Shaping a nanobody against the chaperone FimC

The surface of FimC, a chaperone from Enterobacterales, mixes greasy side chains with charged groups and exposed backbone. A binder must cover the former without stranding the latter away from water. The structures here are modeled, and every effect on binding is a computed estimate that awaits experiment.

The target, possibly a single domain of the protein: MIITLQLAIISRIKLYYRPANLALSPDQAAEKLTFRRNGNVLTLSNPTPYYQTVTELNAGKRVLENALVPPLGETSVKLPSDSGSEITYRTINDYGALTPKMTGKTQ

The starting nanobody: QVQLQESGGGLVQPGGSLRLSCAASGRTFGIMFMSWFRQAPGKEREFVATAKWSSGSTFYADSVQGRFTVSRDNAKNTVYLQMNSLKPEDTAVYYCAIFRLKNELRFDEYWGQGTQVTVSS

Predicted starting complex, target first:
């Protein structure tokens, strides 16, 4: 009884932690987006094999266009001249769920 | 343009059921997902459930899995959220959302005005 219960608990713990040992998940892929500013253009770079559906994209308090960023590709959106320096965003995964709000890494 | 109208909210006792509707009108070409979100007072909007437009595949937040069911009526451009075994923590404004492809590199999102669901004894 006790040994069987301990094995079941260990198996469920390993099952819960297996996502951490898997290849890049869609949510982890969202964190890999990078951003480059050049004049009035913001370029989103996606180094992952997932399409990235980017929403709630902001530069400071300026709301920017939603964007689809192809796998291993880039997408550019307009960057108004009064935009702030901090980029924040969310993505929508393949199931239509939003990721947590993220701070963009600049190149 | 797409317009969304939610309905079916109300006051219900714990353990009860409600069925929400979201009717979409306007251009429905290019819809990627129709999704339900909710926002409780003082909390951020959170995902509840979605239906993929093309396949009808569904996905649910862990907190509602097994209690809520999303379905579609393609003839009416309407998505439904059947909420069973309701709990006080399900109290929120429920929003319908559509994410619609604009072109290869852009999409639009449309949100309804929300419908209040209150679960209390």
């Amino acid at each position: 009884m006790i040994i069987t219960l301990q094995l079941a608990i260990i198996s469920r713990i390993k099952l819960y932690y297996r996502p951490a040992n898997l290849a890049l998940s869609p949510d982890q892929a969202a964190e890999k987006l990078t951003f480059r500013r050049n004049g009035n253009v913001l370029t989103l770079s996606n180094p992952t094999p997932y399409y990235q559906t980017v929403t709630e994209l902001n530069a400071g308090k300026r709301v920017l266009e939603n964007a689809l960023v192809p796998p291993l590709g880039e997408t550019s959106v307009k960057l108004p001249s009064d935009s702030g320096s901090e980029i924040t965003y969310r993505t929508i995964n393949d199931y239509g769920a939003l990721t947590p709000k993220m701070t963009g890494k600049t190149q | 343009q797409v317009q969304l109208q939610e309905s079916g909210g109300g006051l219900v006792q714990p353990g009860g059921s409600l069925r929400l509707s979201c009717a979409a009108s306007g251009r429905t070409f290019g819809i990627m997902f129709m999704s339900w979100f909710r926002q409780a007072p003082g909390k951020e909007r959170e995902f509840v459930a979605t239906a993929k437009w093309s396949s009808g595949s569904t996905f649910y937040a862990d907190s509602v899995q097994g209690r809520f069911t999303v379905s579609r009526d393609n003839a009416k451009n309407t998505v439904y959220l059947q909420m069973n075994s309701l709990k006080p923590e399900d109290t929120a404004v429920y929003y319908c959302a559509i994410f619609r492809l604009k072109n290869e590199l852009r999409f639009d999102e449309y949100w309804g005005q929300g419908t209040q669901v209150t679960v209390s004894s």

Numbering runs sequentially along each chain, without an antibody scheme. Substitutions are always in the binder, and each mutant is compared with the parent, the best design so far.

The first mutant changes S to T at position 35 in CDR1 and, in CDR3, F to I at 99, L to V at 101 and F to Y at 107. The starting design has no reliable binding pose, so these residues have no known partners. The set is predicted to impair binding. The mutant's placement is also uncertain, leaving the cause open.

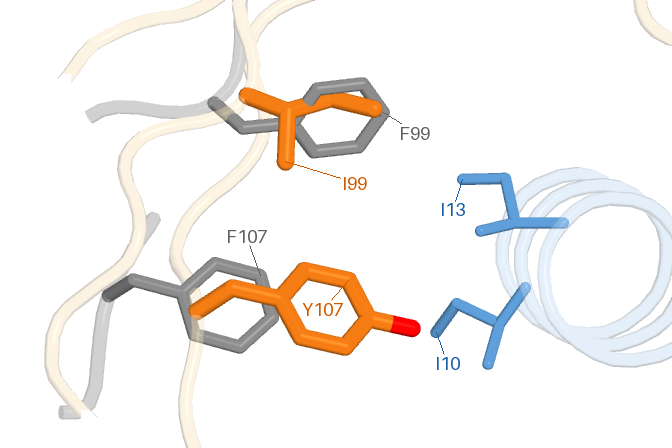
F to Y at 107 and F to I at 99 near target I10 and I13, with the old binder overlaid on the new pose, old side chains gray, new ones orange and target residues blue. Only one of the repeated predictions is pictured each time, with dashes for its possible hydrogen bonds; some don't hold up in repeat predictions, and the text doesn't count them.

The next mutant changes F to W at 33 and S to W at 35 in CDR1, with F to Y at 99 and L to V at 105 in CDR3, again without known contacts. This is predicted to be damaging. No dependable pose emerges to explain why.

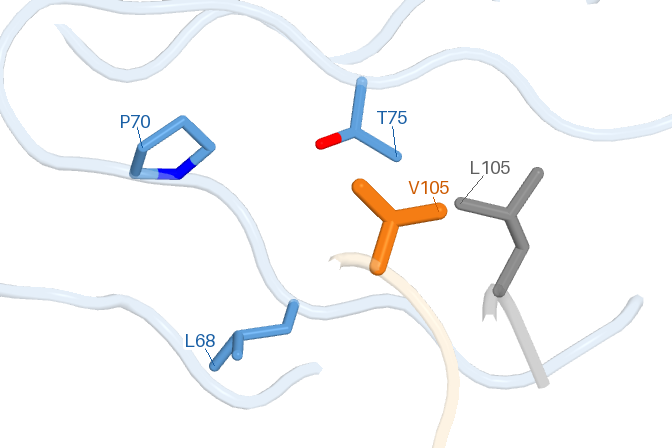
L to V at 105, with target L68, P70 and T75.

Another set, from the same unplaced parent, is F to I at 33, F to Y at 59 in CDR2, L to Y at 105 and E to H at 109 in CDR3. It is predicted to improve binding greatly and becomes the parent. A defined interface appears: I33 and Y59 lie against target Y95, and H109 against target I92. Y105 rests on target P70 and T75, while its backbone hydrogen-bonds to that of target L68. Broad rings plausibly suit these nonpolar patches, though no single substitution can take the credit.

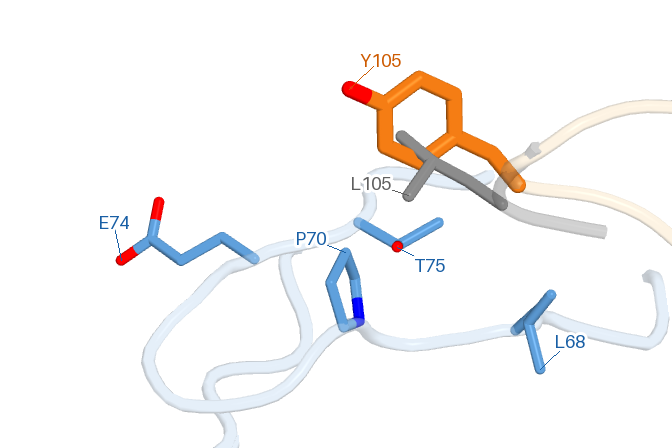
L to Y at 105, with target L68, P70, E74 and T75 and the old binder overlaid on the new pose.

Now I to F at 33 restores the original residue, alongside S to E at 54 in CDR2. I33 touches target Y95, while S54 has no lasting partner. The pair is predicted to be advantageous and is carried forward. F33 lies against target I92 and G96, and binder K52 gains a hydrogen bond to the backbone of target D94. Glycine leaves room for a flat ring, which may help, but E54 could also contribute despite making no lasting contact.

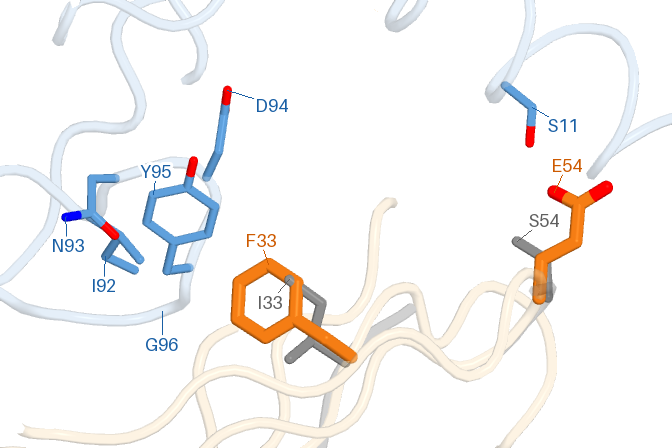
I to F at 33 and S to E at 54, with target I92, D94, Y95 and G96.

Y to F at 59 comes with R to L at 106 in CDR3. Y59 leans on target Y95, and R106 forms a salt bridge with target E65 and a hydrogen bond to the backbone of target S76. The prediction is severely impaired binding, and the parent stays. The pose becomes unreliable. Leucine's side chain can make neither polar bond, a likely cost, although position 59 may share the blame.

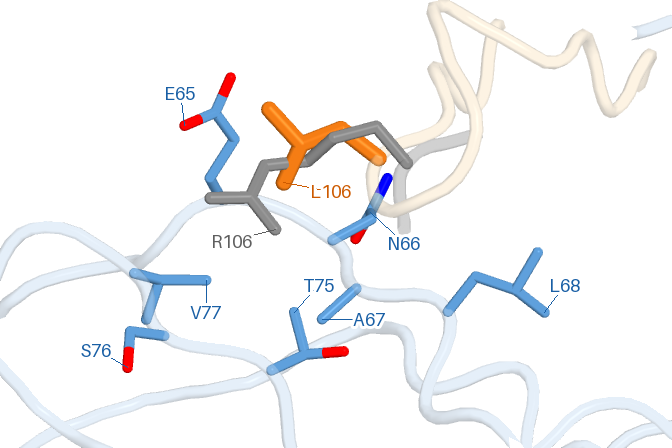
R to L at 106, with target E65, S76 and V77.

The following mutant changes F to T at 29 and G to F at 30 in CDR1, plus K to N at 52 and Y to M at 59. The first two have no stable contacts, K52 bonds to the target D94 backbone, and Y59 meets target Y95. Together they are predicted to be very damaging. No credible pose remains, perhaps because asparagine lacks lysine's reach and methionine lacks a ring.

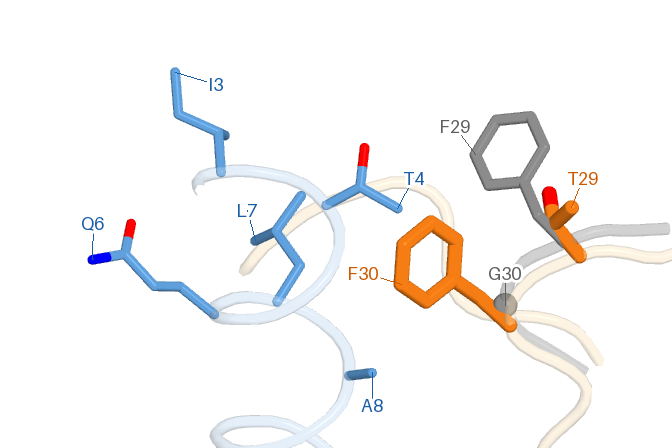
G to F at 30 and F to T at 29, with target I3, Q6 and L7.

F to N at position 29 is made alone, replacing a ring with no consistent target partner. Binding is predicted to improve, and this mutant becomes the parent. N29 has no consistent partner either, so contacts do not explain the gain. A polar residue may simply suit this part of the loop.

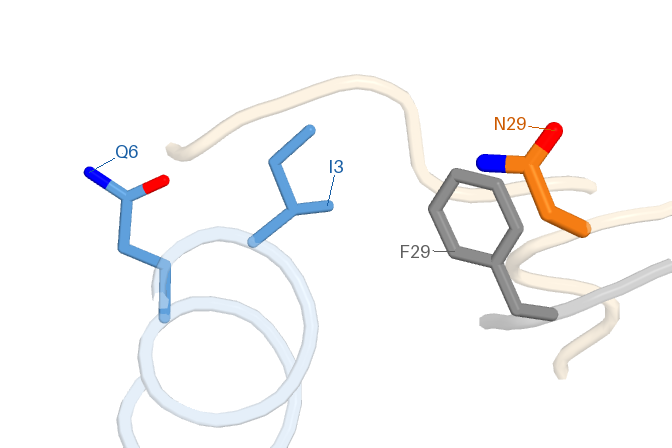
F to N at 29, with target I3 and Q6.

Next, Y to S at 59 accompanies F to G at 107. Y59 touches target Y95. F107 nestles among target T53, V54, T55, N66, A67, L68 and I92, and makes a backbone hydrogen bond with N66. A heavy loss of binding is predicted. S59 still reaches Y95, but G107 only grazes N66 and L68. Binder F47 and T50 lose interactions around target Y95, while F33, T50 and L101 pick up other contacts. Emptying the space around F107 probably unsettles the interface.

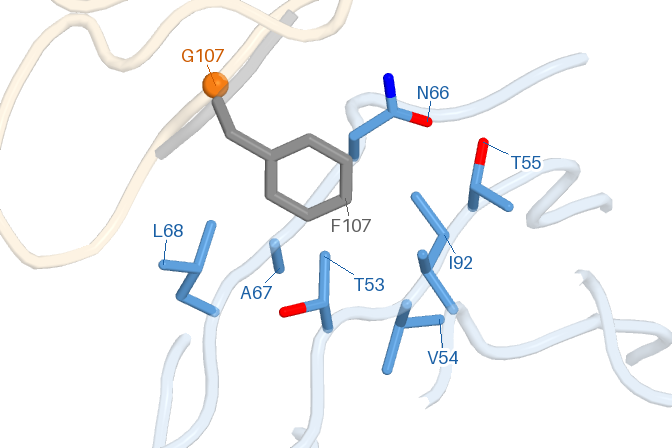
F to G at 107, with target T53, V54, T55, N66, A67, L68 and I92.

S to T at 35 is then paired with H to A at 109. S35 brushes target Y95 and G96, and H109 rests on target I92. This pair is predicted to be highly damaging. T35 brushes only G96, and A109 leaves I92, just skimming target T55 and N66. Binder R45 gains a salt bridge with target E56 and L101 reaches target L68, but F47, T50 and K52 lose interactions with target D94 and Y95. Either the added methyl or the missing ring could shift the fit.

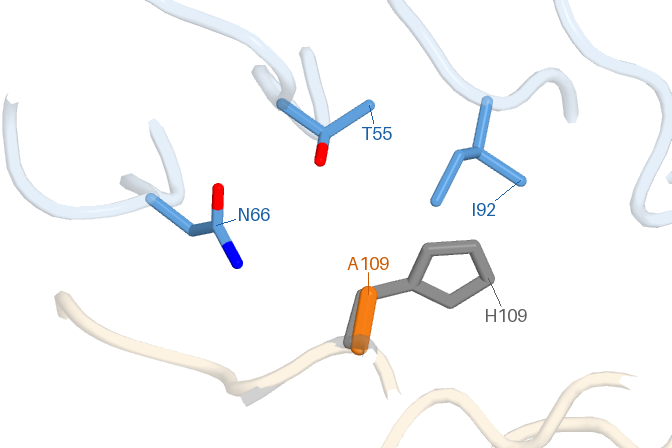
H to A at 109, with target T55, N66 and I92.

Two CDR3 substitutions follow, F to Y at 99 and Y to D at 105. F99 contacts target T53 and I92, while Y105 covers target P70 and T75 and bonds to L68 through its backbone. They are predicted to impair binding sharply. Y99 keeps only T53, and D105 retains T75 and the backbone bond but loses P70. More polar groups seem to cover these patches less well.

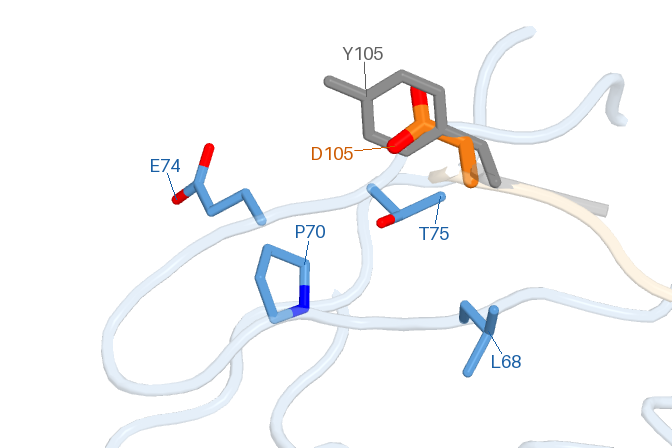
Y to D at 105, with target L68, P70, E74 and T75.

N to E at position 103 alters a CDR3 residue that only lightly meets target I10 and L68. By itself, it is predicted to be very damaging. E103 finds no stable partner, and binder Y105 loses target T75. The longer, charged side chain may disturb the loop that positions Y105.

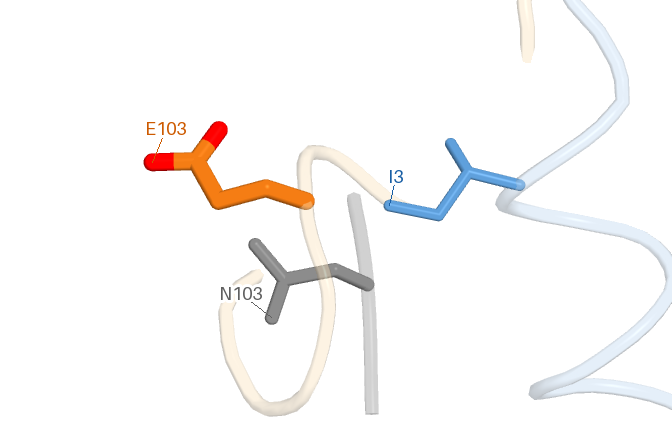
N to E at 103, with target I3.

Another mutant combines S to N at 35 with Y to F at 59. S35 skims target Y95 and G96, and Y59 sits against Y95. Predicted binding falls steeply. N35 gains a hydrogen bond to the Y95 backbone and F59 keeps the ring contact, but binder K52 loses its bond to target D94. A new hydrogen bond evidently need not bring a net gain.

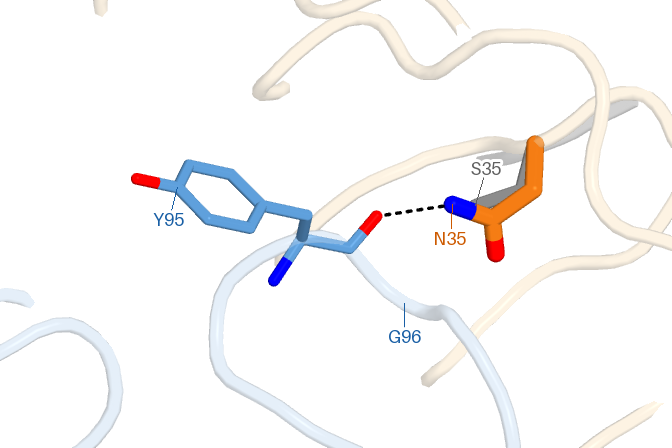
S to N at 35, with target Y95 and G96.

F to L at both 33 and 107 replaces the ring over target G96 and the ring lodged between target T53, L68, I92 and their neighbors. This is predicted to impair binding severely. The pose is no longer dependable, suggesting that at least one site needs aromatic size and shape as well as greasiness.

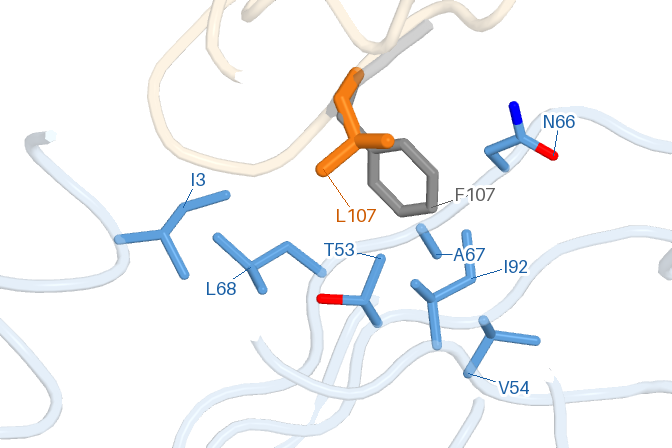
F to L at 107, with target T53, V54, N66, A67, L68 and I92.

S to A at position 35 removes just a hydroxyl from a residue in glancing contact with target Y95 and G96. The predicted damage is large. The mutant cannot be placed reliably, and such light contacts do not explain why. Since replacements of every size tried appear in poorer mutants, serine's particular combination of smallness and polarity may matter.

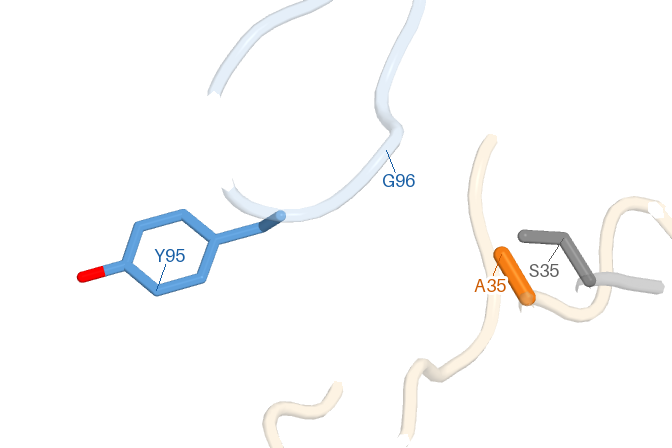
S to A at 35, with target Y95 and G96.

F to L at 99 and F to T at 107 remove two rings that both touch target T53 and I92. Binding is predicted to be greatly impaired. No trustworthy pose results, probably because the smaller side chains leave this shared patch underfilled.

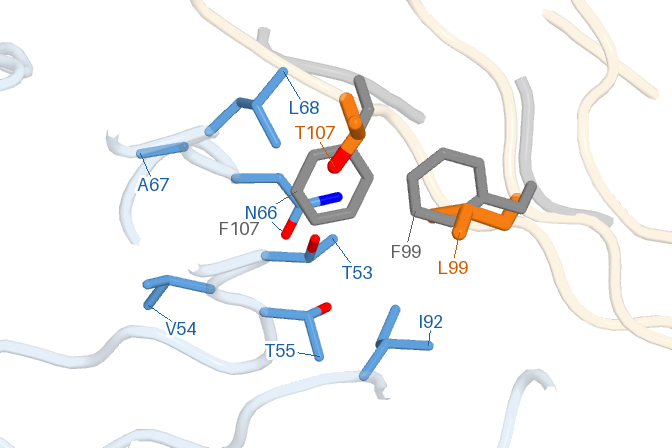
F to T at 107 and F to L at 99, overlaid on the parent's pose, with target T53, T55, L68 and I92.

Y to F at 59, beside target Y95, is combined with F to S at 99, beside target T53 and I92. This mutant is predicted to be strongly damaging. Its pose is uncertain. Losing the ring at 99 is a plausible cause, but position 59 never changes alone, so the value of its hydroxyl is unresolved.

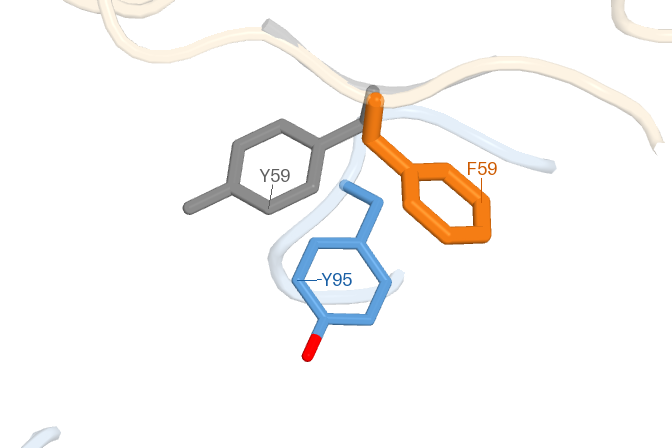
Y to F at 59, overlaid on the parent's pose, with target Y95.

The best design overall is the parent that acquired N29, and it also carries E54, Y59, Y105 and H109. It has a confidently modeled interface and is predicted to bind far better than the start.

Its sequence: QVQLQESGGGLVQPGGSLRLSCAASGRTNGIMFMSWFRQAPGKEREFVATAKWESGSTYYADSVQGRFTVSRDNAKNTVYLQMNSLKPEDTAVYYCAIFRLKNEYRFDHYWGQGTQVTVSS

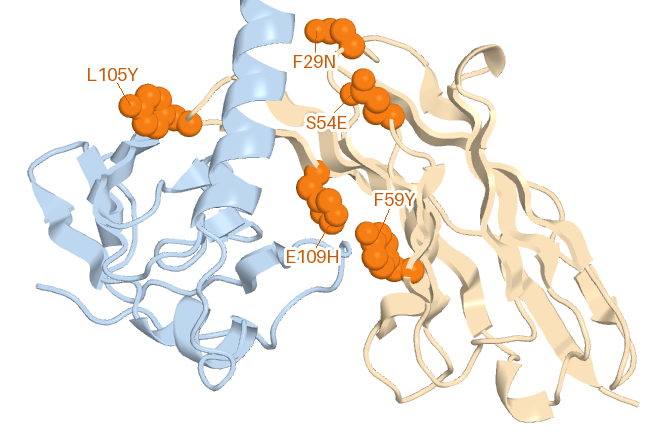
The whole final complex, with the target pale blue, the binder pale orange and side chains that differ from the start as orange spheres.

Against FimC, the predictions favor a ring-rich CDR3: F107 and F99 over target T53 and I92, H109 beside I92, and Y105 over target P70 and T75. Backbone bonds to target N66 and L68 accompany this packing, binder R106 supplies a positive charge for target E65, and binder L101 and E104 meet the target helix at I10.

The target loop from D94 to L98 is the other anchor. The modeled interface covers it with binder F33, Y59 and framework F37, F47 and W111, while T50 and K52 bond to its backbone. Single substitutions support serine at 35 and asparagine at 29 and 103; the other preferences rest on combined changes and modeled contacts. The predictions argue against shrinking the rings, removing R106, or placing acidic side chains at 103 or 105, and against assuming that a lightly contacting residue is free to change.